User: A glutamate on one of the target's helices makes hydrogen bonds with four consecutive residues of a nanobody's CDR2, and I want to understand the site around it. The target is an HMA domain-containing protein from Campylobacterales, possibly just one domain of it.

Target sequence: MIEAHDLERLSRYFTPIHHVPGRIRLRVDPAIQKESTETSLLDVESFIDKIPGIKSLKINKLVASLTIEYDKAIFPFSLWEDLLGRKNLEEVAARIDTLTKEIRARG

Starting nanobody (VHH): QVQLVESGGGLVQPGRSLRLSCAASGYTISGASVAWYRQAPGKQRELVASIGALGTIIYADSVKGRFTISRDNGKNTVYLQMNSLKPEDTAVYYCNVPRIEYWGQGTQVTVSS

Predicted complex (target, then binder):
Amino acid sequence: MIEAHDLERLSRYFTPIHHVPGRIRLRVDPAIQKESTETSLLDVESFIDKIPGIKSLKINKLVASLTIEYDKAIFPFSLWEDLLGRKNLEEVAARIDTLTKEIRARG
Amino acid sequence: QVQLVESGGGLVQPGRSLRLSCAASGYTISGASVAWYRQAPGKQRELVASIGALGTIIYADSVKGRFTISRDNGKNTVYLQMNSLKPEDTAVYYCNVPRIEYWGQGTQVTVSS
């Protein structure tokens, strides 16, 4: 179960460059690879693993940016916008938990 | 649908090498963590190695320096290169994608003289 506090902390390492339904490109803060007071690279890897509906992820220029293709029927555009804008994070967290359970129950 | 197919296991002598493959279909693994686990008879399943969506690699202490995990996104496949095999490496090796909680069927590795 992911919490809104974790979403707020971890999402700060990603800045949207471009977002259309089904595809988002992010700048990755290089501090993710250095010491951090509260965040490690493993925490960010775990965060990404918890987002349902990610179809593929490609790193451009060695960690400078990241492109995600996602199933907008599973994790919609507006939920991405809330997550990356750090809006309604308690609802985003609850929605992630619900979607993850639904995916697991189907198979 | 989603399938993970492990291959490359077999019976080998100590000191030899094997390369395991986990080929995925119905799911693109380039954006996901993929892990290798193993289970010896009478023991709990244990993590061997993992490769994260951003490329972070973790190894169990017992295999560091001998095993190498890698990913070929063009083939939608993750590999485990196992060098300097020991009898203690004998187990069924499983490929796992945590995001979808999907497990392969496993491939047997037996290291014996």
């Amino acid at each position: 179960m992911i919490e809104a506090h974790d979403l707020e902390r971890l999402s700060r390492y990603f800045t949207p460059i471009h977002h259309v339904p089904g595809r988002i490109r992010l700048r990755v803060d290089p501090a993710i690879q250095k010491e951090s007071t509260e965040t490690s690279l493993l925490d960010v890897e775990s965060f990404i693993d918890k987002i349902p509906g990610i179809k593929s992820l490609k790193i451009n220029k060695l960690v400078a940016s990241l492109t995600i293709e996602y199933d907008k029927a599973i994790f919609p555009f507006s939920l991405w916008e809330d997550l990356l804008g750090r809006k309604n994070l308690e609802e985003v967290a609850a929605r992630i938990d619900t979607l993850t359970k639904e995916i697991r129950a189907r198979g | 649908q989603v399938q993970l197919v492990e291959s490359g296991g077999g019976l080998v002598q100590p000191g030899r090498s094997l390369r395991l493959s986990c080929a995925a279909s119905g799911y693109t693994i380039s954006g996901a963590s993929v892990a290798w686990y193993r289970q010896a008879p009478g023991k709990q399943r244990e993590l061997v190695a993992s490769i994260g969506a951003l490329g972070t690699i973790i190894y169990a202490d017992s295999v560091k320096g001998r095993f190498t995990i890698s990913r070929d996104n063009g083939k939608n496949t993750v590999y485990l290169q196992m060098n300097s095999l020991k009898p203690e490496d004998t187990a069924v090796y499983y490929c796992n994608v945590p995001r979808i909680e999907y497990w392969g069927q496993g491939t047997q590795v037996t290291v014996s003289s």

Reply: That glutamate is the target's E45, numbering sequentially along each chain rather than by an antibody scheme. The nanobody's CDR1 and CDR3 reach the nearby target D49, and CDR3 also meets target R104. All the structures and binding effects here come from computation, not measurement. Each candidate is compared with the reference, the best design so far, which is initially the starting nanobody.

User: Tell me whether Y102W in the nanobody affects its predicted binding.

Reply: It doesn't appear to. Y102, in CDR3, has no steady contact with the target. The larger tryptophan reaches target G107, but that brings no clear gain here, and the reference keeps tyrosine.

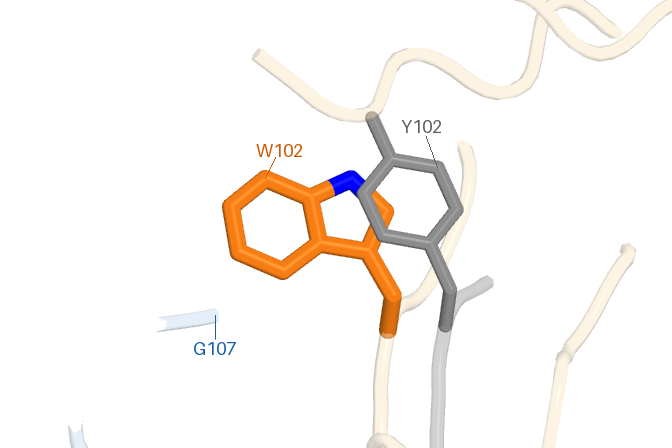
Y102W beside target G107, with the old side chain in gray, the new one in orange and target residues in blue. Each close-up shows one of several predicted models, with close polar atoms joined by dashes; the text counts only contacts that most of the models share.

User: What is the expected affinity change for the S33Y variant?

Reply: A predicted decrease. S33, in CDR1, hydrogen-bonds to target D49 through both its backbone and its side chain. With tyrosine, the complex has no reliable pose. The ring is probably too bulky to sit so close to the aspartate.

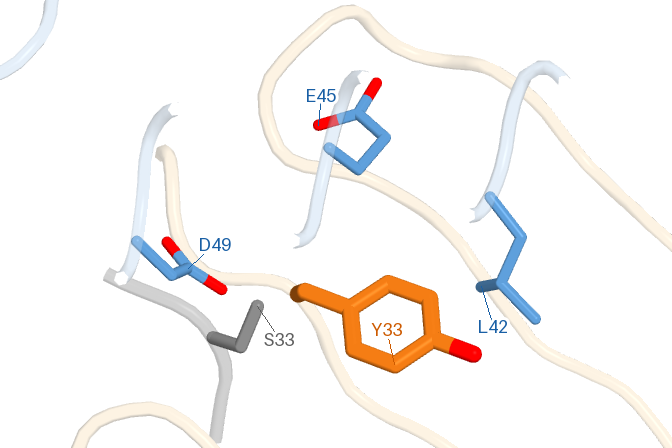
S33Y with target L42, E45 and D49.

User: Does the S33L variant retain, exceed or fall short of the reference's predicted binding?

Reply: It falls short, again without a dependable pose. Leucine adds bulk and has no hydroxyl to offer target D49. Taken with tyrosine, this suggests the position suits a small side chain, so serine stays.

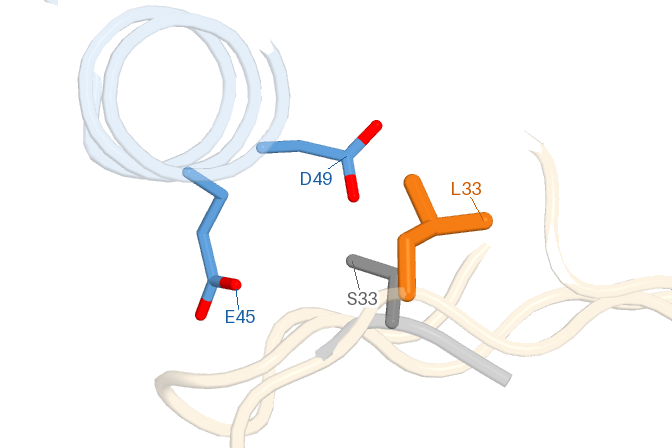
S33L with target E45 and D49.

User: Does Y27S make this binder stickier to the target?

Reply: No, it is predicted to be less sticky. Y27, in CDR1, only grazes target I54, and the serine candidate's placement is uncertain. So light a contact doesn't explain the loss, though the ring may help shape the loop.

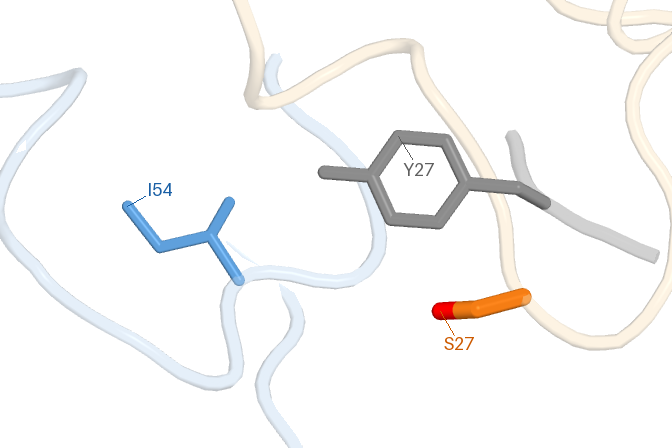
Y27S near target I54.

User: Is L54Y an upgrade?

Reply: No, a predicted downgrade. The nanobody's L54, in CDR2, makes a backbone hydrogen bond to target E45 and nestles against E45, I48, L57 and I59. Tyrosine yields no trustworthy pose. A long ring with a polar tip probably fits this largely hydrophobic pocket poorly.

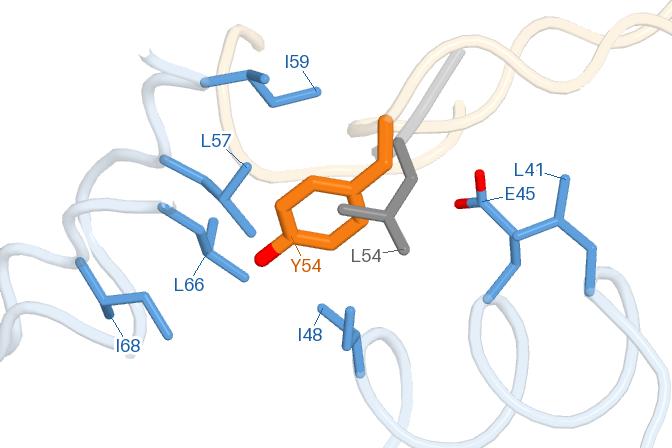
L54Y overlaid on the reference's pose, among target residues including E45, I48, L57 and I59.

User: What does S30I do to the binder's affinity for the target?

Reply: It raises the predicted affinity. S30, in CDR1, just brushes target S56 and L57, whereas isoleucine lies against K55, S56 and L57. Its branched hydrocarbon probably covers this strand better.

Other contacts shift too. The nanobody's Y27 gains target I103, its I58 leaves target L42, and its R99 loses both a hydrogen bond to the target's I48 backbone and a salt bridge with D49. The S30I candidate becomes the reference.

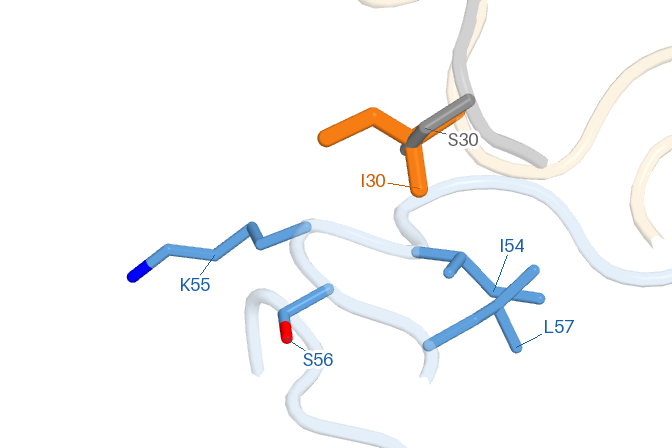
S30I with target I54, K55, S56 and L57, the earlier binder overlaid on the candidate's pose.

User: Tell me whether L54F affects how the binder binds.

Reply: It seems to: predicted binding weakens sharply. In this reference, L54 rests against target E45, I48, I59 and L66. Phenylalanine gives no credible pose despite lacking tyrosine's hydroxyl, which points to the ring's size or flat shape as the problem.

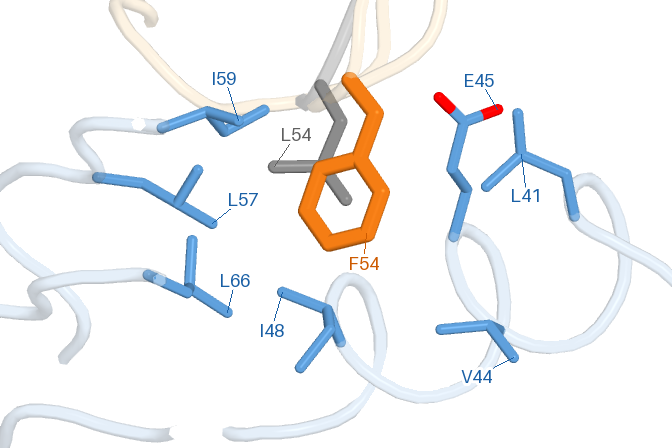
L54F among target residues including E45, I48, I59 and L66.

User: What affinity change is expected for L54A?

Reply: A large predicted decrease, with no settled pose. Alanine's methyl group presumably leaves most of the pocket empty. Since both larger and smaller side chains fare worse, leucine seems well matched to the space.

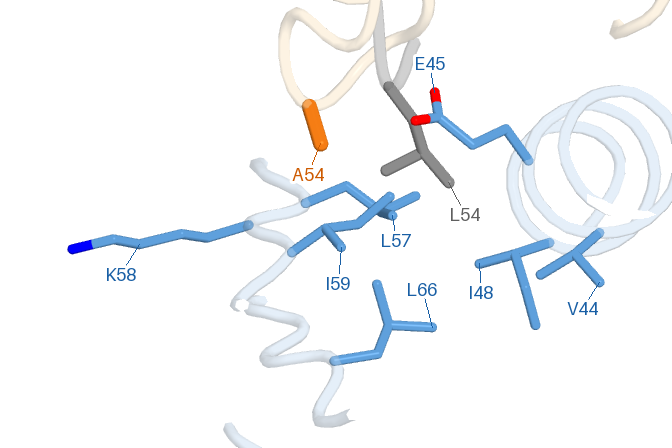
L54A among target residues including I48, L57, I59 and L66.

User: Does T56P retain, exceed or fall short of the reference's binding?

Reply: It is predicted to fall far short. T56, in CDR2, touches target E45 and hydrogen-bonds to it through both backbone and side chain. The proline candidate cannot be placed reliably. Proline has no backbone NH to donate and restricts the loop's shape, and either could upset the hold on E45.

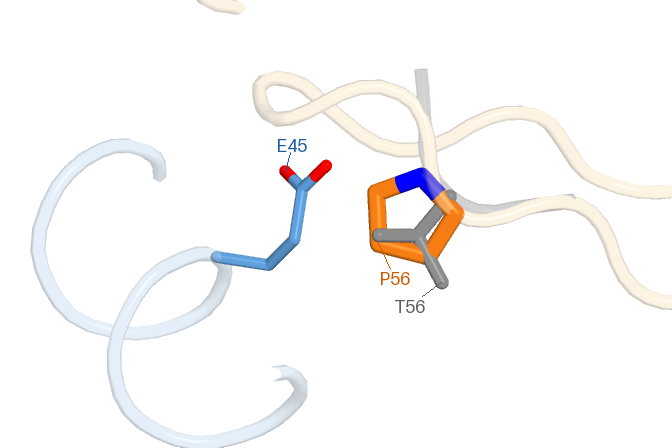
T56P overlaid on the reference's pose beside target E45.

User: Does Y27R make the binder stickier?

Reply: No, far less sticky in the prediction. Y27 now leans on target I103, while arginine leaves the pose unresolved. A flexible, charged side chain is probably a poor replacement for a ring against that hydrophobic residue.

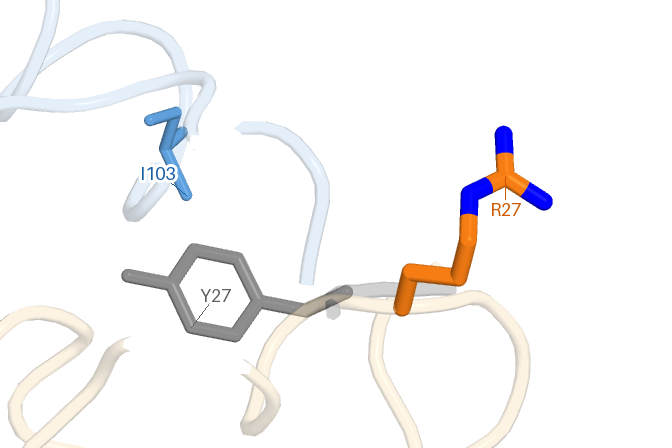
Y27R overlaid on the reference's pose near target I103.

User: Is G31S an upgrade?

Reply: No, a large predicted downgrade. G31, in CDR1, skims target I48, D49, I54 and L57, and serine gives no convincing pose. There may be no room for a side chain, or the loop may need backbone angles that glycine adopts most easily.

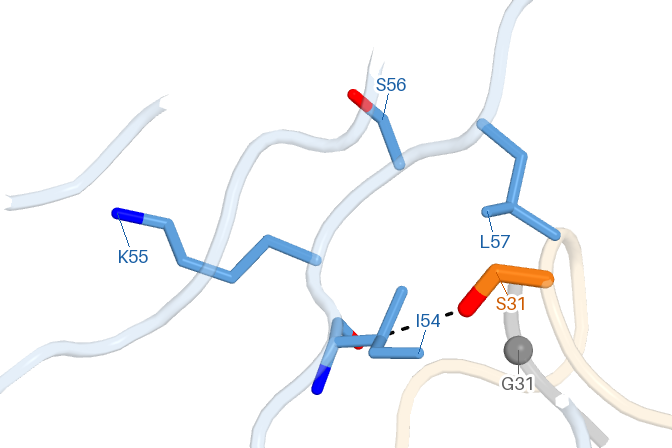
G31S with target I54, K55, S56 and L57.

User: What does G52K do to affinity?

Reply: It lowers the predicted affinity. The nanobody's G52, in CDR2, makes only glancing contact with target E45. Lysine offers the opposite charge, yet no firm pose emerges. Its bulk may disturb the loop that surrounds the glutamate.

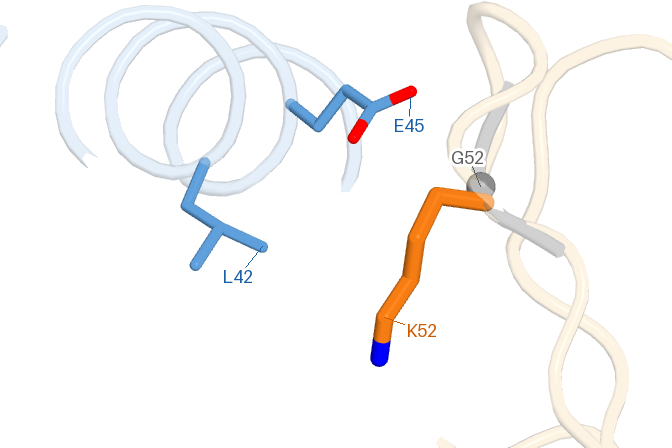
G52K with target L42 and E45.

User: Tell me whether T56V affects predicted binding.

Reply: It doesn't appear to. Valine gives up threonine's side-chain hydrogen bond to target E45 but keeps the backbone one, and it contacts L41 and L42 as well as E45. Elsewhere, the nanobody's I100 gains target T100 and its L54 loses target L66.

Alongside proline, this suggests the backbone bond matters more than the hydroxyl, though the extra packing may compensate. The reference keeps threonine.

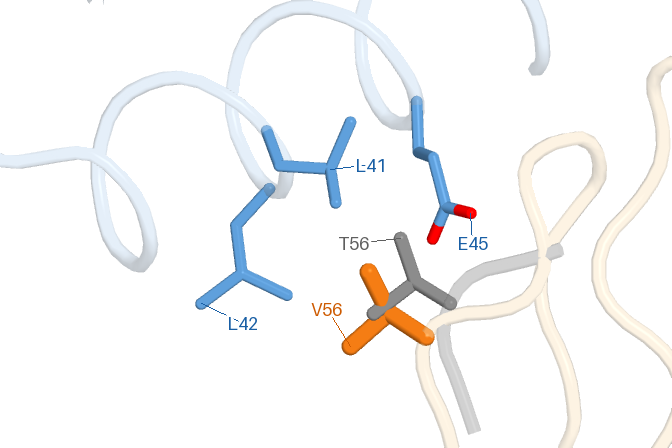
T56V with target L41, L42 and E45.

User: What is the expected affinity change for Y27K?

Reply: A steep predicted decrease. Tyrosine's contact with target I103 gives way to an undetermined pose. Positive charge may be unwelcome near target R106, but neutral serine also weakened the starting design, so losing the ring is the likelier common cause.

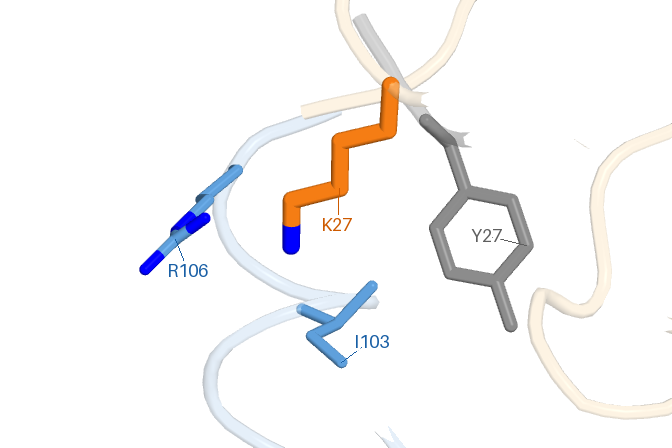
Y27K overlaid on the reference's pose near target I103 and R106.

User: Does E101G retain, exceed or fall short of the reference's binding?

Reply: It is predicted to retain it. E101, in CDR3, lies against target R104 and forms a salt bridge with it, while glycine scarcely reaches that residue. The pairing apparently adds little, as is common for salt bridges exposed to water. The reference keeps glutamate.

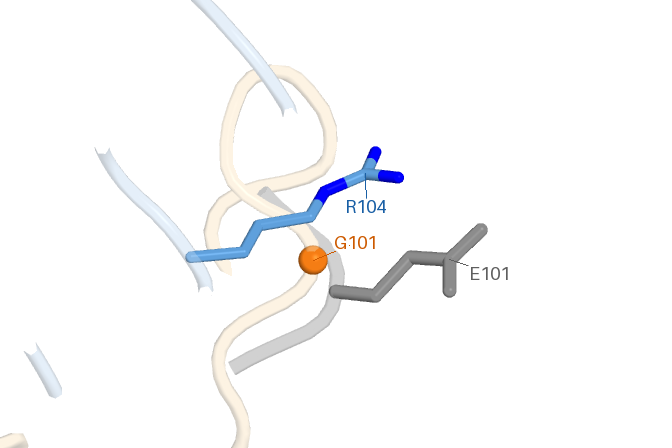
E101G beside target R104.

User: Does A53S make the binder stickier?

Reply: No, the prediction is less sticky. The nanobody's A53, in CDR2, makes a backbone hydrogen bond to target E45, and the serine candidate has no assured pose. Serine could make the same bond, so that contact doesn't explain the loss. Its hydroxyl may sit badly near target I48 and L57.

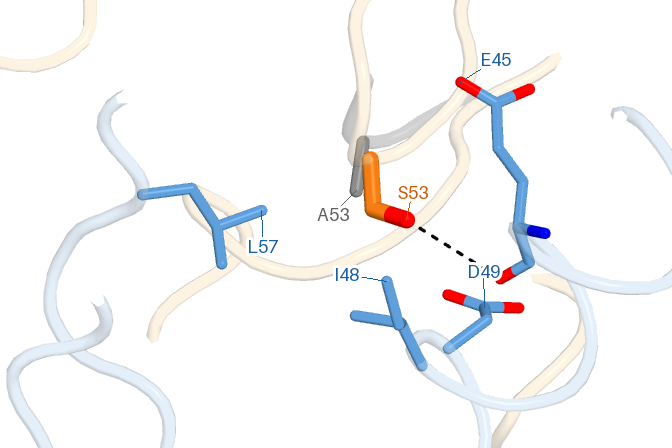
A53S with target E45, I48, D49 and L57.

User: Is Y102W an upgrade on the reference that carries S30I?

Reply: Yes, a predicted upgrade. As before, tyrosine has no lasting contact and tryptophan reaches target G107. Meanwhile, the nanobody's L54 loses its packing against target I48 and L66.

These contacts don't explain why the substitution helps now and made no difference earlier, though the shifts accompanying S30I may position the ring better. This candidate becomes the reference.

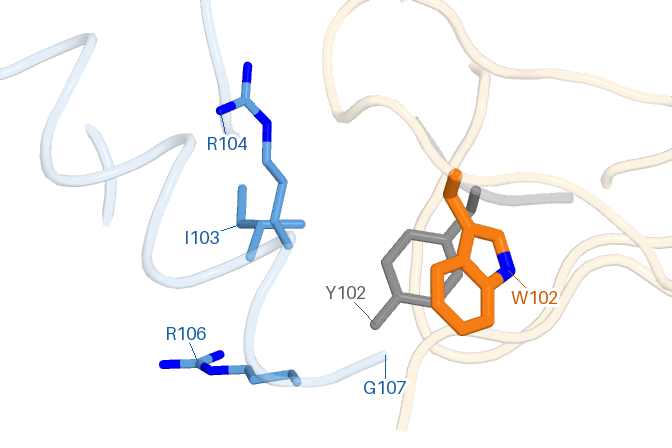
Y102W with target I103, R104, R106 and G107.

User: What does I100Y do to affinity?

Reply: It raises the predicted affinity greatly. The nanobody's I100, in CDR3, contacts only target I103, whereas tyrosine spreads across T100, I103 and R104. The broad ring probably covers this helix face more fully.

The nanobody's Q1 also gains target R106, its Y27 hydrogen-bonds to the backbone of target G53, and its L54 regains target L66. This candidate becomes the reference.

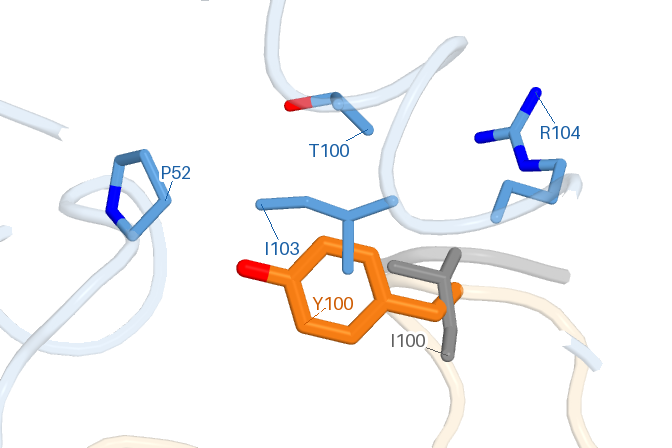
I100Y with target P52, T100, I103 and R104.

User: Which design is best overall?

Reply: The one carrying S30I, I100Y and Y102W. It is predicted to bind far better than the starting nanobody, and its interface is modelled with confidence.

Final sequence: QVQLVESGGGLVQPGRSLRLSCAASGYTIIGASVAWYRQAPGKQRELVASIGALGTIIYADSVKGRFTISRDNGKNTVYLQMNSLKPEDTAVYYCNVPRYEWWGQGTQVTVSS

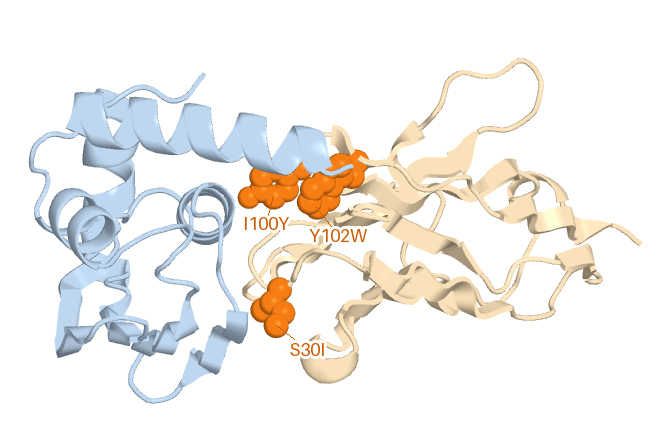
The final complex, with the target in pale blue, the binder in pale orange and the side chains that differ from the start as orange spheres.

User: What does this target want from a binder?

Reply: The predictions favor a CDR2 whose backbone, from A53 through T56, hydrogen-bonds to target E45, with leucine at position 54 filling the pocket lined by target V44, I48, I59 and L66. Position 56 accepts threonine or valine. In CDR1, they favor a small serine at 33 beside target D49, isoleucine at 30 against the target's S56 and L57, and tyrosine at 27 reaching target G53 and I103.

In CDR3, they favor large aromatics along the target's terminal helix. Y100 covers target T100, I103 and R104. W102, which helped only with S30I present, ends up against target I103, R104 and G107 and hydrogen-bonds to the R104 backbone. The nanobody's R99 pairs with target D49 in the final model but is untested by substitution, while its E101 salt bridge looked dispensable when tested.

The predictions argue against rings or alanine at binder position 54, proline at 56, bulk at 33, and serine or a positive charge at 27. They also favor leaving the nanobody's G31, G52 and A53 as they are, since the one enlargement tried at each weakens predicted binding.